The target is an abasic site processing protein from Actinomycetota, possibly a single domain of it.

Target sequence: MVDVMRWGLIPIWSKDPNIGSKMINARSETITEKPSFKGLVPGHRCIIPMSGFYEWNRENPKSKIPYYVNRADGHLMLSAGIWSDSPIVDEARTFSLITRDSVSDLSAIHDRSPVEFSAHDAVEWMSATQAPLELFAPDQQPRFSTVRVSTRVNSVRNNDSDLLREDFPPEDDSGAPTLF

Starting binder sequence: MDPYIVPPDGDGRYYVIRAGEDSAVDVLADALTPSASEARLSPEERERRRRSREVILAELRRQLA

Modelled complex:
Amino acid sequence: MVDVMRWGLIPIWSKDPNIGSKMINARSETITEKPSFKGLVPGHRCIIPMSGFYEWNRENPKSKIPYYVNRADGHLMLSAGIWSDSPIVDEARTFSLITRDSVSDLSAIHDRSPVEFSAHDAVEWMSATQAPLELFAPDQQPRFSTVRVSTRVNSVRNNDSDLLREDFPPEDDSGAPTLF
Amino acid sequence: MDPYIVPPDGDGRYYVIRAGEDSAVDVLADALTPSASEARLSPEERERRRRSREVILAELRRQLA
């Protein structure tokens, strides 16, 4: 099934939609232990297709360096997620992205990444009777490509605030921001 | 900072794939089916969403082959 969901998981028992802002990510290392997530792992697994994502290297807090990250093989990302019914929001359903420690090329930029699957593993993640948590292992992860993008979007002359939210960063081939 | 993952259709909505009653093929077929809420969109917005679903479906078929 394909659904439109809100990013930022709101558990079905919650009366406060603002909890979702703290639930955009679910750490794979603790997903079976956290009260908001553990009950969803058996039957509420999903995949979030995406072209790629932006990530900022923040080693120097005064000089954020933007990178575009996508699959090294050029295929669409199939990122692991977990979802909940959320009757208190108009989308009716919400999700979290499952994250892990970054590996390979991404670890030079940022310490976390989405859990990424091949198409075969994505089907297994969604449909297996028992949650296949072994798919989170580092040796199962497809490789990422990282490309530094223009810092022109951060220039004062170009009004960088427009590029952070509303008008979307340049769509030159895969302009997609992200936060993990 | 707001997260920036781009849904393939560029409409700012997150399309999420979950197990239905059947295989990855049925999930792909479901991605082509317009929802009732989409009928309230402008013709241009419906066409943009249709194109984005086709891109998703074609990519999933390439990866599953």

All structures and binding effects described here are computed, not measured.

The first mutant combines Ala19→Phe with Gln63→Ala, and its predicted affinity is on a par with the starting design, which remains the baseline. Phe19 lies against the target's Met126 and Ser127, just as alanine does, so the ring finds no new partner. On the binder's third helix, Gln63 touches the target's His75 and Ala119 and hydrogen-bonds to its Leu76 backbone, whereas alanine only grazes Ala119. That hydrogen bond seems dispensable here.

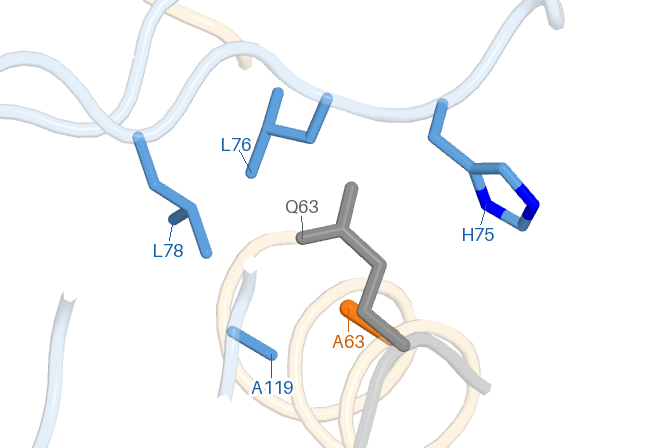
Gln63→Ala near the target's His75, Leu76 and Ala119, with the old side chain gray, the new one orange and target residues blue. Dashes in these pictures mark polar contacts in a single prediction; the text follows the consensus of the predictions, so the two can differ.

For binding to the target, Ile5→Leu with Asp30→Lys is predicted to be inconsequential. In the binder's opening loop, leucine rests on the same hydrophobic target residues as isoleucine: Trp7, Met50 and Leu97. Lys30, on the first helix, gives up aspartate's contact with the target's Met1, and the binder shifts at no net cost. The baseline stays.

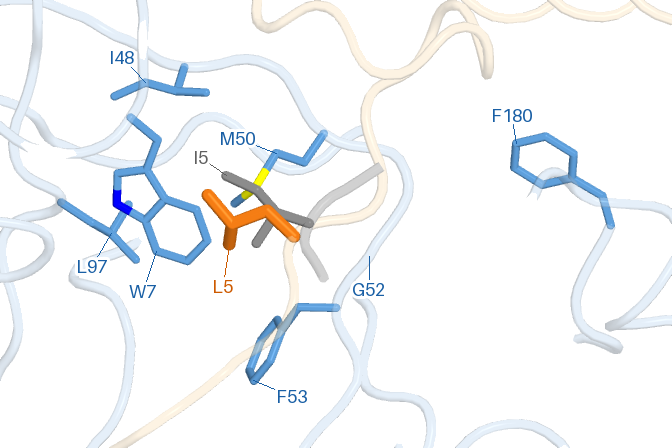
Ile5→Leu with the target's Trp7, Met50 and Leu97.

The change of Val16→Lys plus Ala31→Leu is predicted to hurt binding, and the mutant has no reliable placement on the target. In the baseline, Val16 belongs to the binder's first strand, pairing its backbone with the target's Asp3 while its side chain sits against Met5, Cys46 and Phe95. A charge would plausibly suit that nonpolar patch poorly. However, leucine could also crowd the target's Val2, which Ala31 touches, so the blame cannot be assigned.

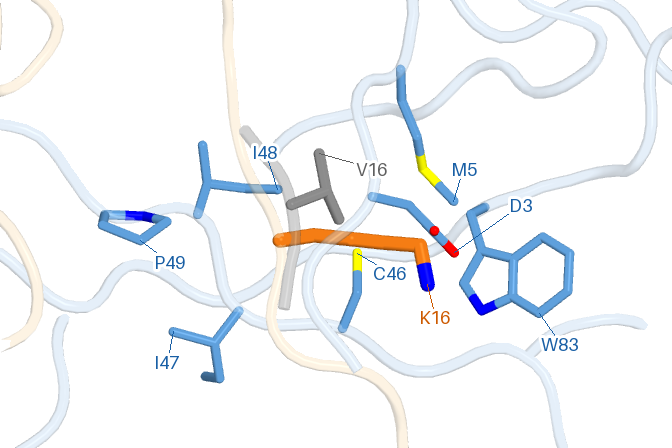
Val16→Lys with the target's Asp3, Met5 and Cys46.

With Val16→Gly and Ile17→Lys, the binder is expected to grip the target worse, again without a dependable pose. The baseline's Ile17 makes a backbone hydrogen bond to the target's Ile47 and leans on its Pro49 and Met126, so these neighboring binder residues engage different target strands. Glycine removes a side chain and favors strands poorly, while lysine brings charge to a greasy surface. Either could undo the pairing.

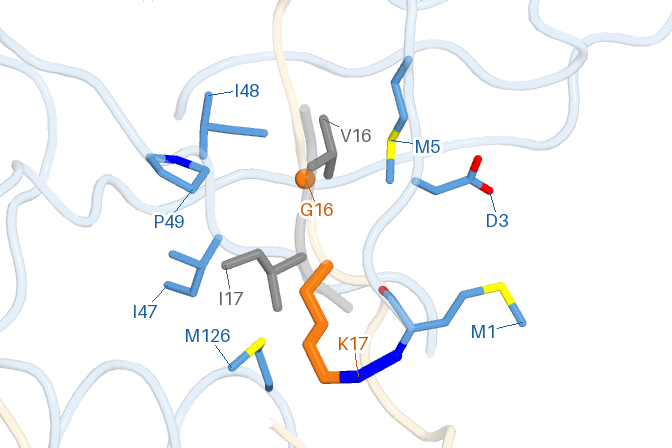
Val16→Gly and Ile17→Lys near the target's Asp3, Met5, Ile47, Pro49 and Met126.

Ile17→Leu with Gln63→Leu gives predicted parity in affinity, leaving the baseline in place. Leu17 keeps isoleucine's backbone bond and packing partners, and also touches the target's Val2 and Ile47. Leu63 cannot hydrogen-bond through its side chain, and settles against the target's Leu78 and Ala119. The pose moves, loosening the binder's opening loop. Position 17 appears to accept another hydrophobic shape.

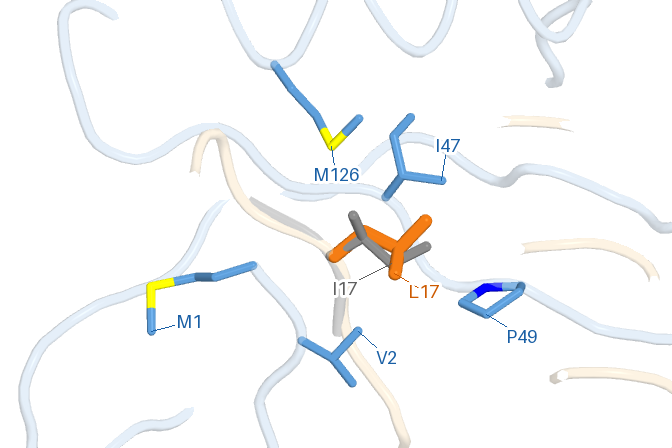
Ile17→Leu with the target's Val2, Ile47, Pro49 and Met126.

For modelled binding, Val16→Ile with Ile17→Val makes little difference, and neither is kept. Both strand residues retain their backbone bonds and packing despite a shift in pose, and Ile16 additionally reaches the target's Ile48. Valine and isoleucine are both β-branched, hydrophobic and comfortable in strands, which probably explains why they can trade places.

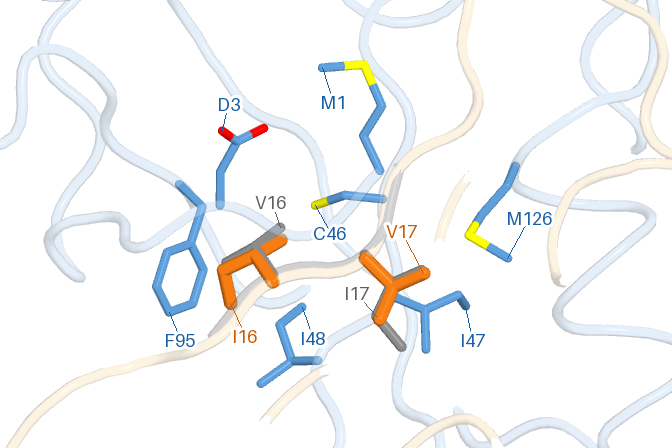
Val16→Ile and Ile17→Val among the target's Cys46, Ile47, Ile48, Phe95 and Met126.

The change of Arg18→Gly plus Ile56→Met is computed to be neutral for binding, so the baseline holds. Arg18, on the strand, forms a salt bridge with the target's Asp3 and lies against its Met1 and Trp83, but also sits near its positively charged Arg93. Glycine keeps only the backbone bond to Met1. On the third helix, Met56 makes fuller contact with the target's Leu76 than isoleucine does. That packing, or relief from charge repulsion, may offset the lost bridge.

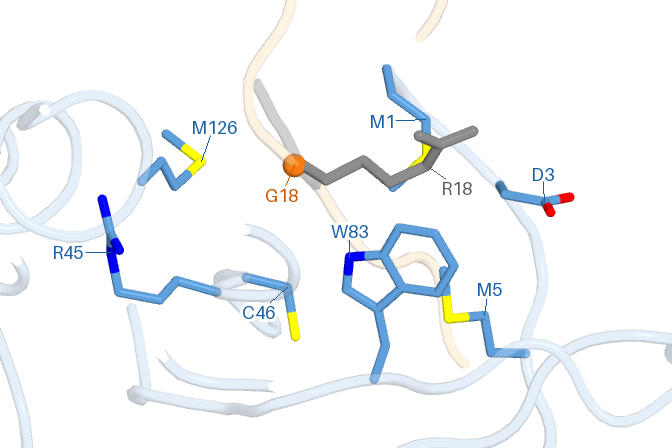
Arg18→Gly with the target's Met1, Asp3 and Trp83.

With Val6→Ser and Arg13→Lys, the binder is predicted to hold the target about as well as the baseline, which stands. Ser6 loses valine's backbone bond to the target's Ser51, and the binder's Ile5 and Pro8 shed contacts as the pose shifts. On the strand, Lys13 rests against the target's Val4 and Glu91, where arginine only brushes Val4. The opening loop seems able to rearrange cheaply.

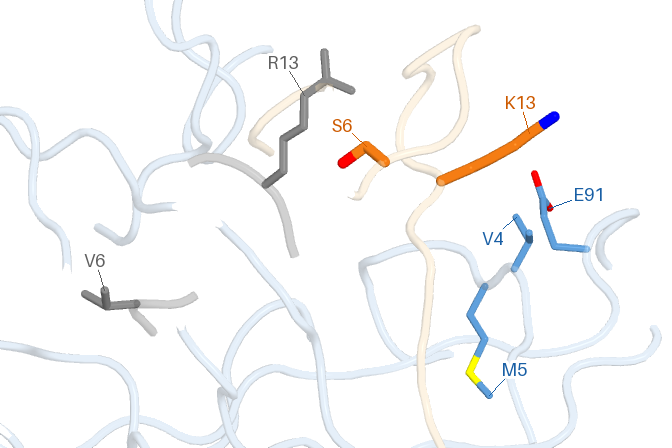
Val6→Ser and Arg13→Lys near the target's Val4, Met5 and Glu91, with the old binder laid onto the new pose.

Ile17→Gly with Ala24→Leu brings a predicted loss of affinity and no trustworthy pose. Glycine removes the side chain that covers the target's Pro49 and Met126, and leucine adds bulk to a loop where alanine already meets the target's Val123. The effects cannot be separated, but so far position 17 has held up only with hydrophobic side chains.

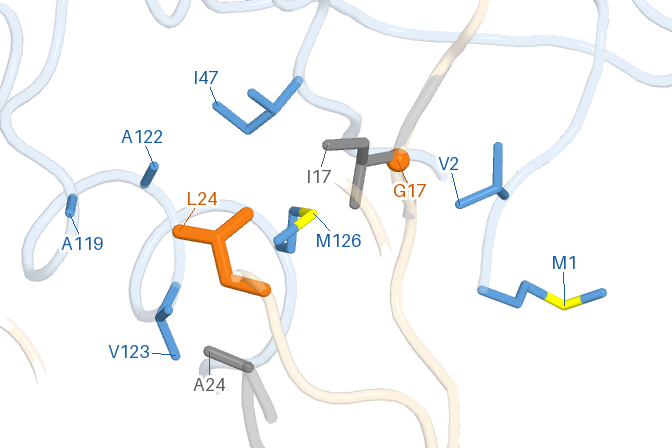
Ile17→Gly and Ala24→Leu near the target's Ile47, Val123 and Met126.

For binding, Tyr14→Asp with Arg18→Lys is predicted to be harmful, and the binder finds no convincing position. The baseline's Tyr14 pairs its backbone with the target's Met5 and lays its ring against Trp7 and Phe95. Aspartate offers those aromatic residues a small charged group instead. Since lysine preserves the charge at 18, and even glycine is tolerated there in an earlier mutant, the lost ring is the likelier cause.

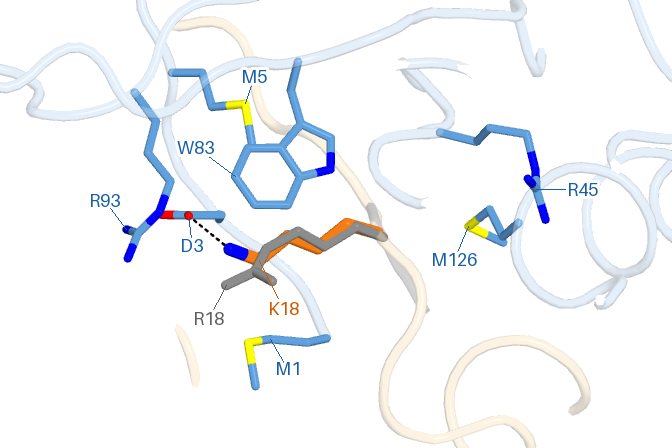
Arg18→Lys with the target's Met1, Asp3, Trp83 and Arg93.

The change of Tyr14→Gln plus Val27→Ile is expected to weaken binding, with the pose again uncertain. Val27, on the first helix, only skims the target's Met1 and Val2 in the baseline, though a larger residue there could still matter. Glutamine is uncharged, so the two mutants at position 14 suggest that avoiding charge is not enough and that the aromatic surface counts.

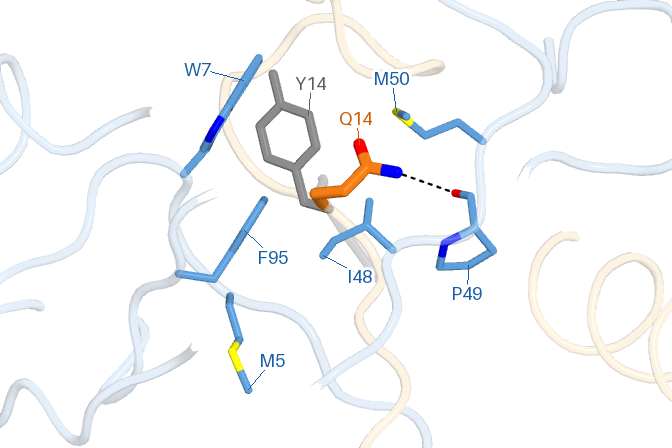
Tyr14→Gln with the target's Met5, Trp7 and Phe95.

With Tyr15→Phe and Ser35→Pro, the binder is predicted to grip the target far better, and this mutant becomes the baseline. Phe15 drops tyrosine's hydroxyl while staying on the target's Val2 and Val4, a nonpolar surface that may suit the plain ring. Pro35 touches the target's Asp3, where serine has no lasting contact, and may stiffen its loop. In the shifted pose, the binder's Arg13 gains a salt bridge to the target's Glu91 and its Ile17 presses against the target's Ile47, while positions 5 and 6 lose contacts. Neither replacement is tested alone, so the credit is shared.

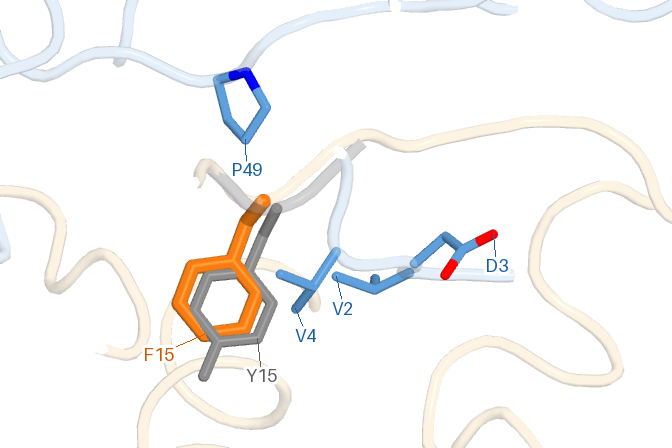
Tyr15→Phe with the target's Val2 and Val4.

Against this baseline, Pro7→Met with Arg18→Ala gives a predicted drop in affinity and is set aside. Loop position 7 hardly reaches the target with either residue. Ala18 keeps the backbone bond to the target's Met1 but loses the Asp3 salt bridge and the side-chain packing. The binder also moves, and its Ala31, Arg53 and Ile56 lose contacts with the target's Val2. Given the earlier tolerance of glycine at 18, the cost may depend on this pose or on removing the proline.

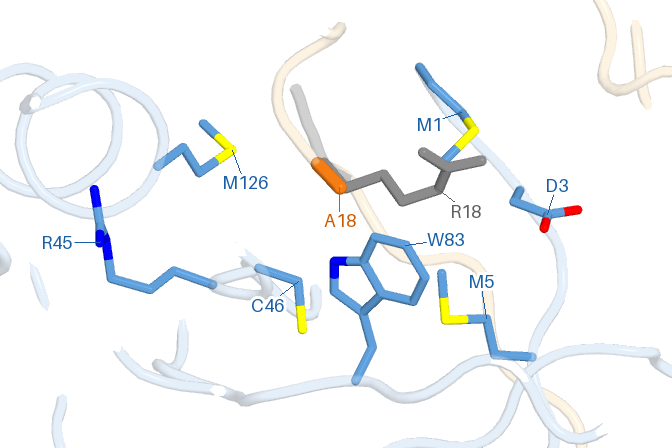
Arg18→Ala with the target's Met1, Asp3 and Trp83.

For binding, Val6→Glu with Glu59→Asp is predicted to be beneficial, and both are carried into a new baseline. Position 6 has no stable target contact before or after. On the third helix, the shorter Asp59 keeps glutamate's hydrogen bond to the target's Leu76 backbone and adds one to its His75. The binder's Pro3 now rests on those same residues, and its Gln63 bonds to the target's Arg71. A closer fit around this target loop is a plausible explanation, although Glu6 may contribute indirectly.

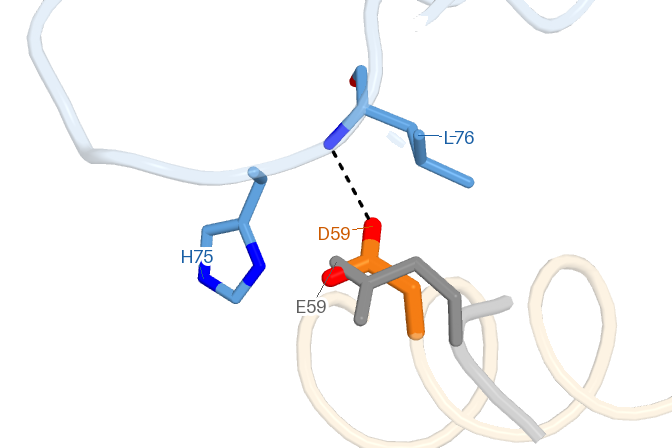
Glu59→Asp with the target's His75 and Leu76.

The change of Val27→Leu plus Thr33→Ile is predicted to hurt binding severely, so the baseline is retained. Leu27 touches the target's Met126, as valine now does, and loop position 33 has no persistent contact either way. The pose shifts, separating the binder's Pro3 from the target's His75 and breaking its Arg53 bond to the target's Val2 backbone. The local contacts do not explain so large a loss.

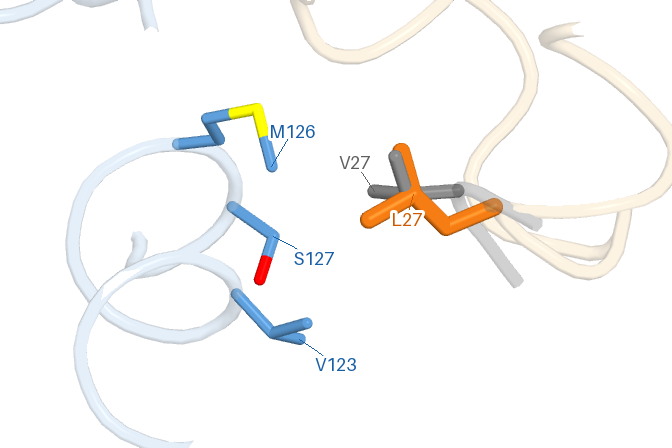
Val27→Leu with the target's Val123, Met126 and Ser127.

The best design overall carries Val6→Glu, Tyr15→Phe, Ser35→Pro and Glu59→Asp. Its predicted binding is far better than the starting design's, and its interface is modelled with confidence.

Final binder sequence: MDPYIEPPDGDGRYFVIRAGEDSAVDVLADALTPPASEARLSPEERERRRRSREVILADLRRQLA

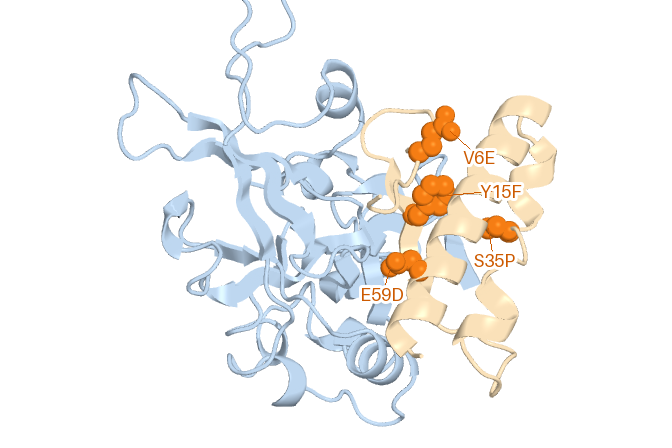
The final complex, with the target pale blue, the binder pale orange and side chains that differ from the start as orange spheres.

The predictions favor a binder built around a strand, positions 14 to 18, whose backbone pairs with the target's Met1, Asp3, Met5 and Ile47. They favor an aromatic ring at 14 against the target's Trp7 and Phe95, valine or isoleucine at 16, and isoleucine, valine or leucine at 17. Phenylalanine at 15, over the target's Val2 and Val4, is favored together with proline at 35. Arginines at 13 and 18 supply salt bridges to the target's Glu91 and Asp3, though the need for Arg18 varies with context. On the third helix, aspartate at 59 suits the target's His75 and Leu76, as judged alongside glutamate at 6. Position 63 and parts of the opening loop look more forgiving.

The replacements to avoid, each seen only in combination, are small or polar residues in place of the ring at 14, lysine or glycine at 16 or 17, and possibly anything larger than valine at 27.